User: The target is the cell envelope biogenesis protein LolA from Paracoccaceae: MKKIITLLLLMVTPASAEKLSLDAVSSYFNKMTTAEAAFIQSNDDGSQSTGRMYIKRPGRIRFEYDPPNLALVIVGGGQVAVFDPKANAEPIRFPLRQTPLSLVLESTVDLARRDMVLGHKSDGPRTIITLQDPDRAEYGYIQLVFTDDPMQLRQWIVDDNSGNKTQIVLSDWIQDQKMPSILFNIQAEMQKWAN

The starting design is an 89-residue minibinder: MSEKEKKKEDLLILMWAMLKVVGEIDKAKKIGDKELAKFYKEDAKELYKILMEVLDPDYEYDEEEFEIFLKDIGDNLEEYKEEILKNIQ

The predicted pose of the binder on its target:
Amino acid sequence: MKKIITLLLLMVTPASAEKLSLDAVSSYFNKMTTAEAAFIQSNDDGSQSTGRMYIKRPGRIRFEYDPPNLALVIVGGGQVAVFDPKANAEPIRFPLRQTPLSLVLESTVDLARRDMVLGHKSDGPRTIITLQDPDRAEYGYIQLVFTDDPMQLRQWIVDDNSGNKTQIVLSDWIQDQKMPSILFNIQAEMQKWAN
Amino acid sequence: MSEKEKKKEDLLILMWAMLKVVGEIDKAKKIGDKELAKFYKEDAKELYKILMEVLDPDYEYDEEEFEIFLKDIGDNLEEYKEEILKNIQ
């Protein structure tokens, strides 16, 4: 067998750097201060909602749902609150740590050193990472889907261990915008709704 | 809305939310519910940080200053409510 043919066969086998490393994904989140994106949410029951998402790391996210949904979801102060303008009730509140999303909202994300990665694979131009808190596995898992050129979070899927899967597709990312912290404060939003 | 008007609106919202939360801390303490008082104290702390951010973006959080602020609000709750009502426009 000629050396050229053998060398070409060896060079074809390495799929080097197609899969984003856990350190690269950790760095992506740790570098993000503020960001916003459009989202499309798809639920298991076939329902779909759209809106805008605003992030102010660490620990702060705001989801504004477009009509007809019109819900508002605020993540801040270690809590999640769901405001439904059609409900005549206070927002539904629960701890952020009861969601798999908490794993990427910590002050420091270090996926390579935490025992929370259930899966890490490539699928063509995409890297798929599955995360679960091993101490709170009953709260389900999150899958993150990244592209690598440009490196960007494109999708996540949350499975809440209750038979519900929620898919979020993200587009039109804008980073480094000033965002007042009041937008992520549940008590301040409750006050706005009381007025 | 001008930037000045937006800042005033934010300060009013934050102060009303703070007064409500301090009221809940007082109620929780009166019934001996330490976990509920702690829950609302964390809400007050987060509101305090945002309030200071609006007033002075260079402010660095200080636990002792927060505790003094929280005690002052709690000791003078009705006076602060009256003062805010006078400034609603």
């Amino acid at each position: 067998m000629k050396k050229i043919i053998t060398l070409l066969l060896l060079m074809v086998t390495p799929a080097s750097a197609e899969k984003l490393s856990l350190d690269a994904v950790s760095s992506y989140f740790n570098k993000m201060t503020t960001a916003e994106a459009a989202f499309i949410q798809s639920n298991d029951d076939g329902s779909q909602s759209t809106g805008r998402m605003y992030i102010k790391r660490p620990g702060r996210i705001r989801f504004e749902y477009d009509p007809p949904n019109l819900a508002l979801v605020i993540v801040g102060g270690g809590q999640v609150a769901v405001f439904d303008p059609k409900a005549n009730a206070e927002p539904i509140r629960f701890p952020l740590r009861q969601t798999p999303l908490s794993l990427v909202l910590e002050s420091t994300v270090d996926l390579a050193r935490r025992d929370m990665v259930l899966g890490h694979k490539s699928d063509g131009p995409r890297t798929i990472i599955t995360l679960q808190d091993p101490d709170r596995a009953e709260y389900g898992y999150i899958q993150l889907v990244f592209t690598d050129d440009p490196m960007q979070l494109r999708q996540w899927i949350v499975d809440d261990n209750s038979g519900n899967k929620t898919q979020i597709v993200l587009s039109d990312w804008i980073q480094d915008q000033k965002m007042p912290s009041i937008l992520f404060n549940i008590q301040a939003e409750m006050q706005k709704w009381a007025n | 809305m001008s930037e000045k008007e937006k800042k005033k609106e934010d300060l009013l919202i934050l102060m009303w939310a703070m007064l409500k939360v301090v009221g809940e801390i007082d109620k929780a303490k009166k019934i001996g519910d330490k976990e509920l008082a702690k829950f609302y104290k964390e809400d007050a702390k987060e509101l305090y940080k945002i309030l200071m951010e609006v007033l002075d973006p260079d402010y660095e959080y200080d636990e002792e200053e927060f505790e003094i602020f929280l005690k002052d609000i709690g000791d003078n709750l009705e006076e602060y409510k009256e003062e805010i009502l006078k400034n609603i426009q």

Where do they meet?

Model: The binder's first two helices lie against the target's mostly helical stretch from Ser181 to Lys192, and the second also reaches strand residues Lys56, Gln79 and Arg93. All structures and outcomes here are computed predictions, not laboratory measurements.

User: With that design as the baseline, what does tyrosine in place of the binder's Glu53 do?

Model: The calculation strongly disfavors it. Glu53, in helix 2, forms a salt bridge with target Lys56 and a hydrogen bond to Ser181. The mutant cannot be placed reliably, perhaps because tyrosine is bulkier and lacks the negative charge.

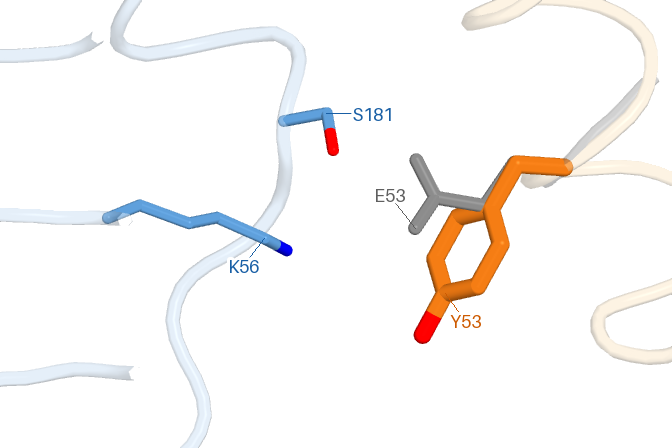
Tyrosine (orange) in place of Glu53 (gray), overlaid on the baseline pose, with target Lys56 and Ser181 (blue). These views use one predicted model apiece and draw its polar contacts as dashes; the text goes by what most predictions agree on, which may be fewer bonds.

User: And histidine in place of Ile13?

Model: This mutant underperforms in silico. Ile13, in helix 1, rests against target Ala188, Gln191 and Lys192. Histidine loses Ala188, suggesting that a polar ring suits that small nonpolar residue less well.

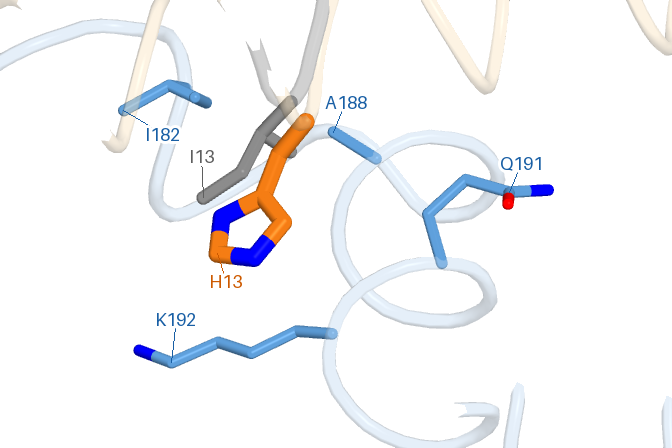
Histidine in place of Ile13, with target Ile182, Ala188, Gln191 and Lys192.

User: What about leucine in place of Phe39 with glutamine in place of Glu53?

Model: By the model, that mutant is far less likely to bind. Phe39, in helix 2, lies against target Gln79 and Arg93, while Glu53 pairs with Lys56. No dependable arrangement emerges after the swaps. Losing the charge may matter, but neither swap is isolated here.

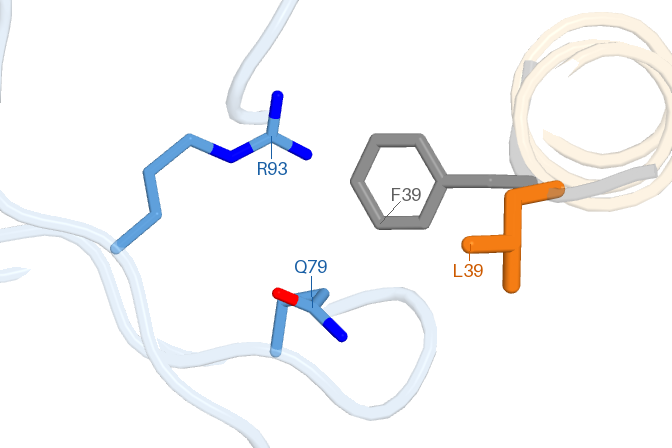
Leucine in place of Phe39, overlaid on the baseline pose, with target Gln79 and Arg93.

User: Isoleucine in place of Leu47?

Model: It performs about the same in silico, so leucine stays. This helix 2 position keeps target Gln187 but loses Asn185, and binder Ile13 and Trp16 lose target Gln191. Binder Glu46 may compensate by reaching target Gly77 and forming a salt bridge with Arg60.

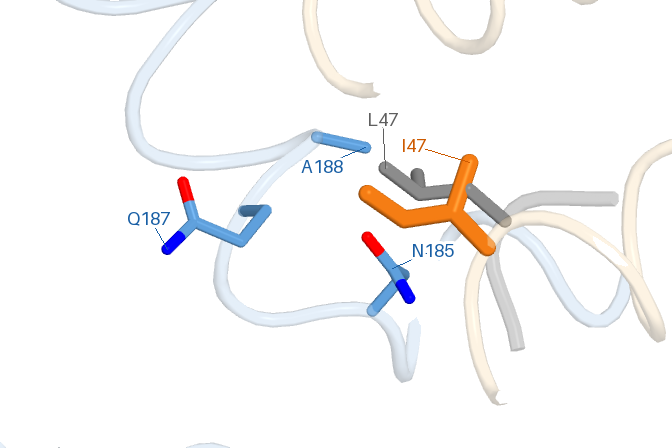
Isoleucine in place of Leu47, with target Asn185, Gln187 and Ala188.

User: Lysine in place of Asn87?

Model: The calculation has no real preference, and the baseline stands. Neither side chain at this helix 3 position consistently touches the target, which probably explains it.

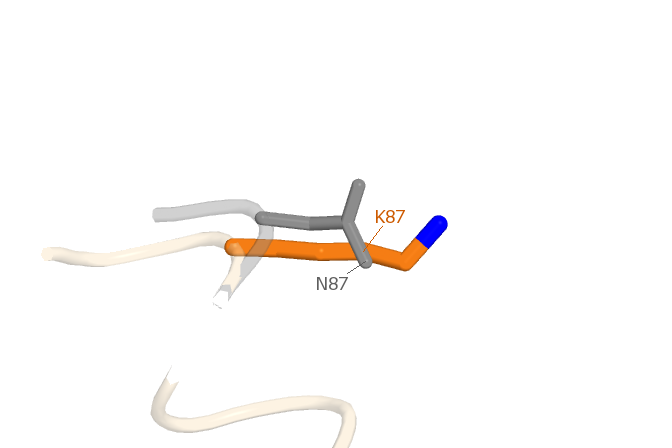
Lysine in place of Asn87, with no target residue near enough to draw.

User: How does proline in place of Asp10 fare?

Model: It is predicted to destabilize the complex greatly. Asp10 sits against target Ile182, which proline only grazes, although binder Glu46 gains contact with target Gly77. Lacking a backbone amide hydrogen, proline may also distort helix 1.

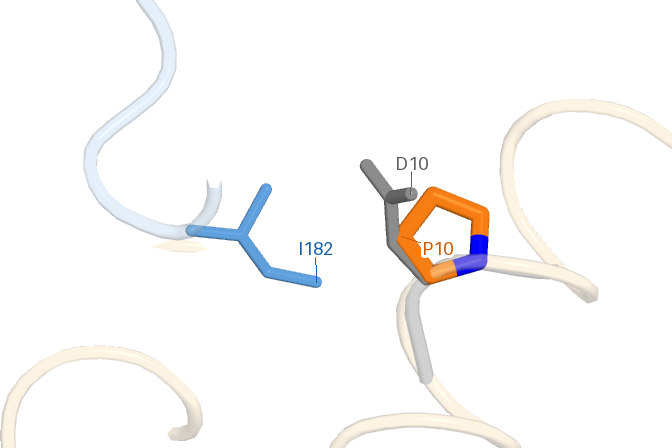
Proline in place of Asp10, with target Ile182.

User: Asparagine in place of Ala17, plus serine in place of Leu47?

Model: Together they underperform badly in silico. Ala17, in helix 1, and Leu47 both meet target Gln187, with Leu47 also touching Asn185. The mutant's placement is uncertain. Asparagine could crowd the site and serine could leave a gap, but their effects cannot be separated.

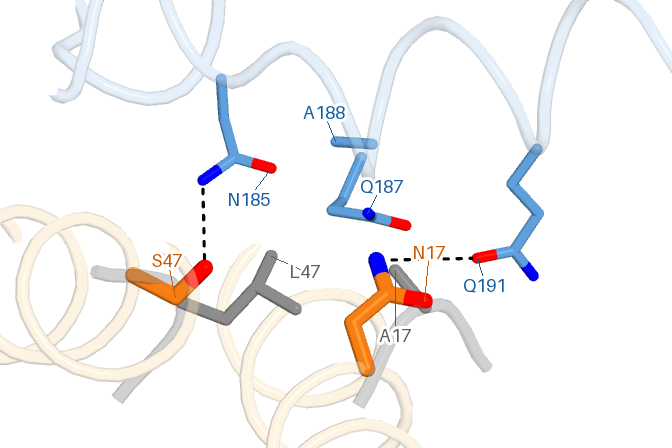
Asparagine in place of Ala17 and serine in place of Leu47, with target Asn185, Gln187, Ala188 and Gln191.

User: Threonine in place of Trp16 and leucine in place of Lys20?

Model: The pair is heavily disfavored by the calculation. In helix 1, Trp16 leans on target Gln191, while Lys20 just brushes Gln187 and Met190. The model finds no convincing fit for the mutant, and these contacts do not reveal which swap is responsible.

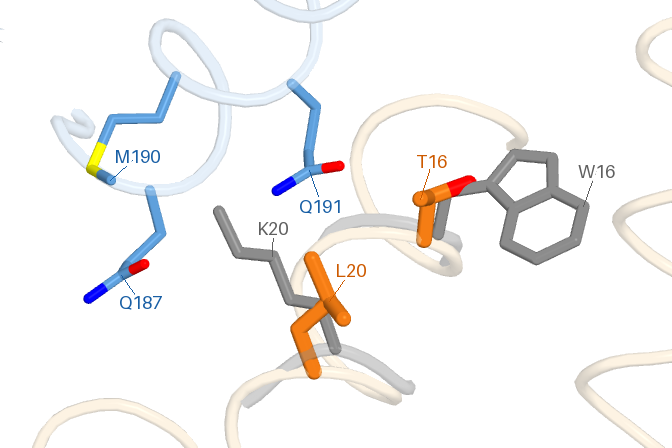
Threonine in place of Trp16 and leucine in place of Lys20, with target Gln187, Met190 and Gln191.

User: Isoleucine in place of Asp10?

Model: Binding becomes far less likely, by the model. Aspartate's neighbor, target Ile182, might seem to invite a hydrophobic partner, yet the mutant has no reliable docking position. The contacts do not explain why.

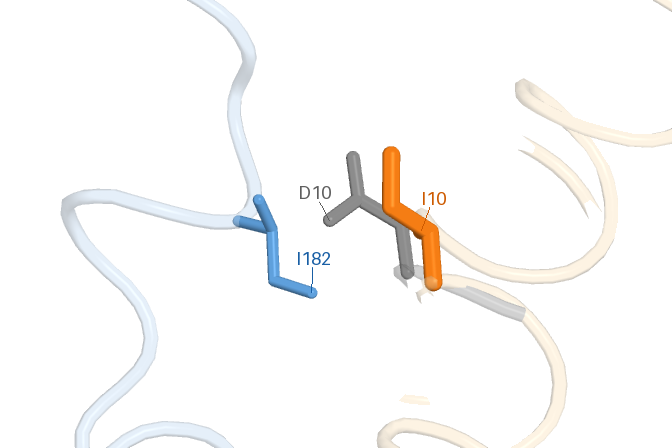
Isoleucine in place of Asp10, with target Ile182.

User: Asparagine in place of Glu42?

Model: The calculation favors it, and it becomes the baseline. Glu42, in helix 2, has no lasting target contact, whereas asparagine hydrogen-bonds to the backbone of target Gly77. Binder Glu46 also settles against that loop residue. A shorter, neutral amide plausibly suits the backbone there better.

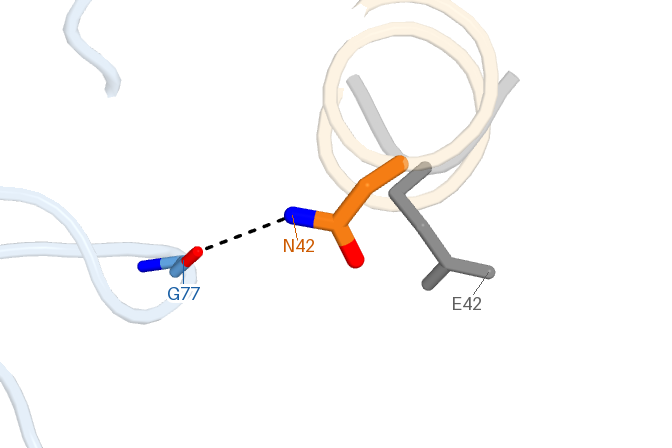
Asparagine in place of Glu42, with target Gly77.

User: Lysine in place of Ile50?

Model: A large destabilization of the complex is predicted. Ile50, in helix 2, nestles against target Ser181, Ile182 and Asn185. The mutant cannot be positioned with confidence, possibly because a long, charged side chain is hard to bury there.

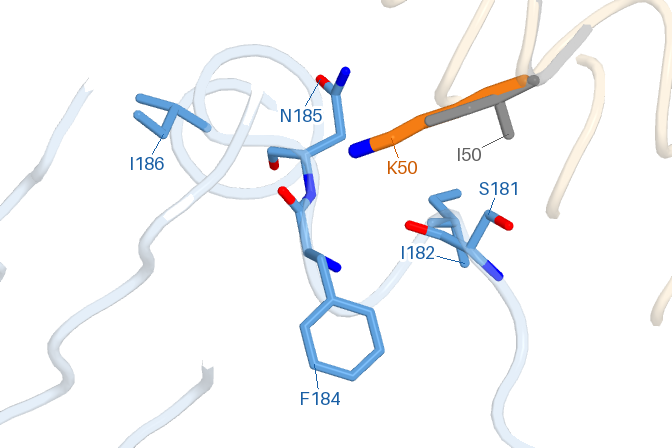
Lysine in place of Ile50, overlaid on the baseline pose, with target residues including Ser181, Ile182 and Asn185.

User: Tyrosine in place of Asp10?

Model: It underperforms by a wide margin in silico. Aspartate touches target Ile182, but tyrosine yields no trustworthy complex. With proline and isoleucine also disfavored, aspartate's charge or compact polar shape may be what matters.

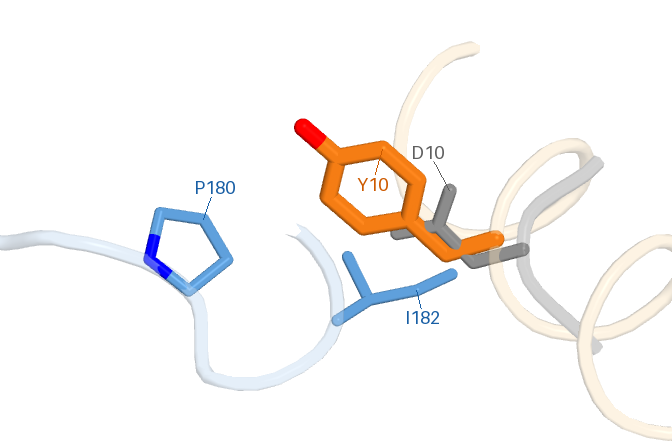
Tyrosine in place of Asp10, with target Pro180 and Ile182.

User: Lysine in place of Glu9 with alanine in place of Ile50?

Model: This mutant is more likely to bind, by the model, so both swaps join Asn42 in the baseline. Position 9, in helix 1, has no persistent target contact either way. Ala50 retains only target Ser181, but binder Glu46 gains a backbone hydrogen bond with target Asn185. Binder Glu53 hydrogen-bonds to target Ser181's backbone and regains the Lys56 salt bridge, which the previous baseline lacks. Alanine may let the helix sit closer, though neither swap alone can be credited.

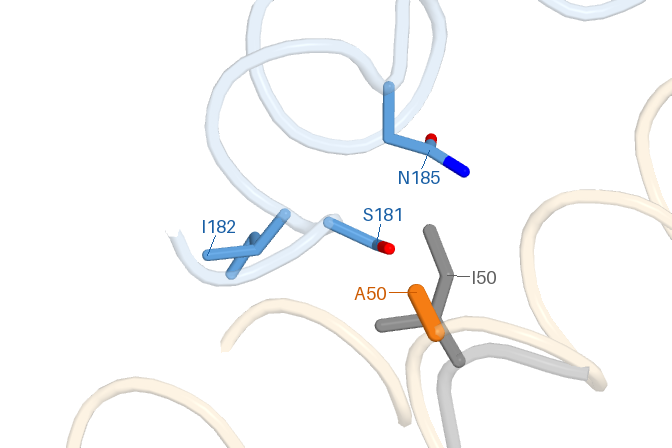
Alanine in place of Ile50, with target Ser181, Ile182 and Asn185.

User: Lysine in place of Trp16?

Model: It outperforms the baseline in silico and is carried forward. Both side chains rest on target Gln191, so the large ring appears unnecessary, but the contacts leave the gain unexplained.

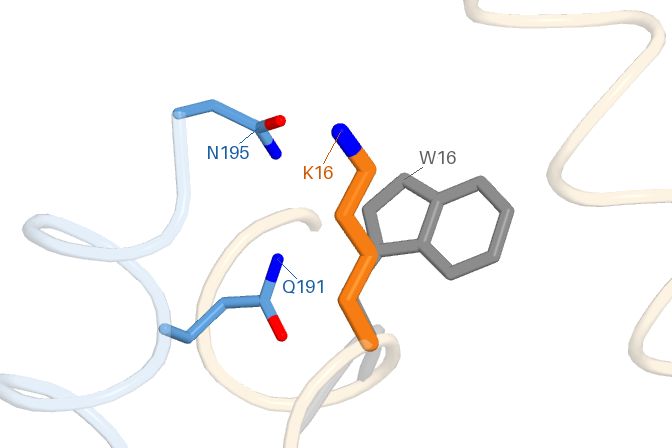
Lysine in place of Trp16, with target Gln191 and Asn195.

User: Glycine in place of Asp43?

Model: That swap is strongly disfavored by the calculation. Asp43 forms a salt bridge with target Arg93 and hydrogen-bonds to Gln187. Glycine keeps neither, and binder Phe39 loses Arg93 too. Aspartate probably anchors this region, and flexible glycine may also loosen helix 2.

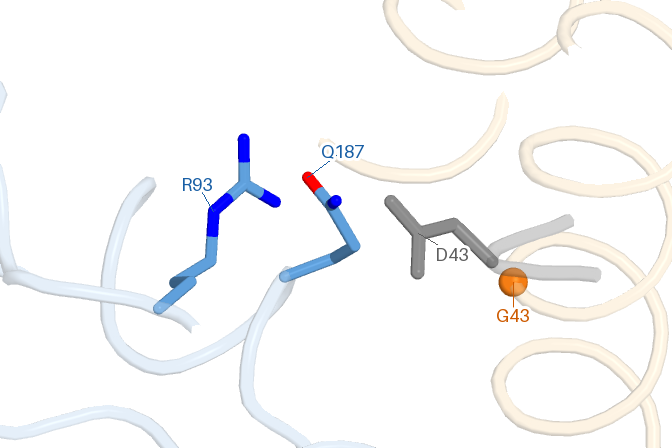
Glycine in place of Asp43, with target Arg93 and Gln187.

User: Leucine in place of Phe39, by itself?

Model: By the model, it is about as likely to bind, so phenylalanine stays. In this baseline Phe39 touches target Arg93, while leucine touches Gln79 instead. This hints that glutamine at 53 drives the double mutant's decline, although the baselines differ.

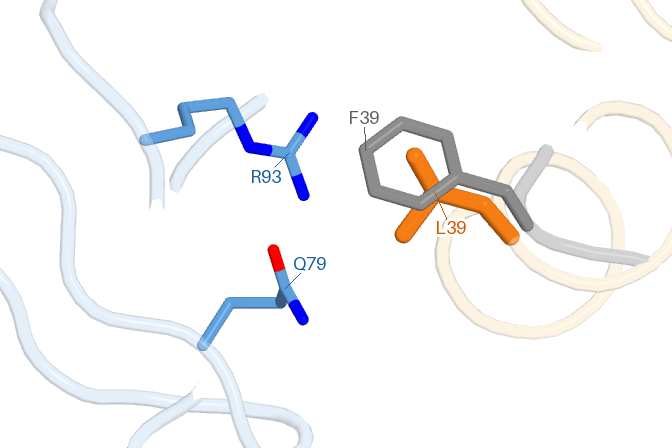
Leucine in place of Phe39, with target Gln79 and Arg93.

User: Which design ranks best overall?

Model: The one carrying Lys9, Lys16, Asn42 and Ala50, which far outperforms the start in silico and has a confidently predicted interface: MSEKEKKKKDLLILMKAMLKVVGEIDKAKKIGDKELAKFYKNDAKELYKALMEVLDPDYEYDEEEFEIFLKDIGDNLEEYKEEILKNIQ

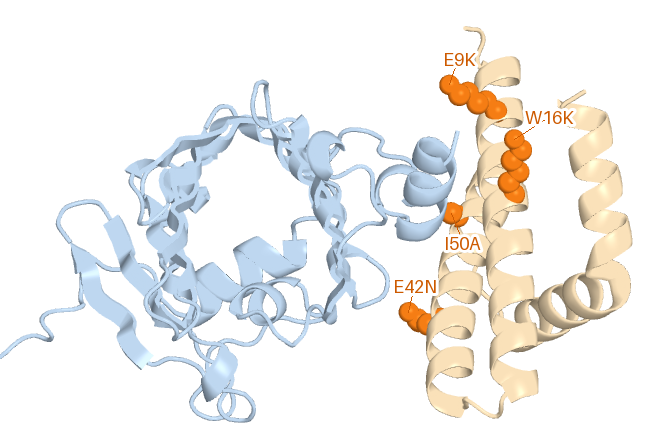
The final complex, with the target pale blue, the binder pale orange and side chains that differ from the start as orange spheres.

User: What does this target want from a binder?

Model: The predictions favor polar anchors along binder helix 2: Asp43 for target Arg93 and Gln187, Glu53 for target Lys56 and Ser181, and Asn42 for the target's Gly77 backbone. Nearby nonpolar positions have some freedom, accepting phenylalanine or leucine at 39 and leucine or isoleucine at 47. Small alanine is favored at 50, at least alongside Lys9.

On helix 1, they favor Asp10 beside target Ile182, nonpolar Ile13 against target Ala188, and lysine over tryptophan at 16. Binder Leu14 and Val21 also line the interface, though no swap probes them.

The calculation argues against removing the acids at 10, 43 or 53, and against histidine at 13 or lysine at 50. It also disfavors Asn17 with Ser47 and Thr16 with Leu20, each judged only as a pair.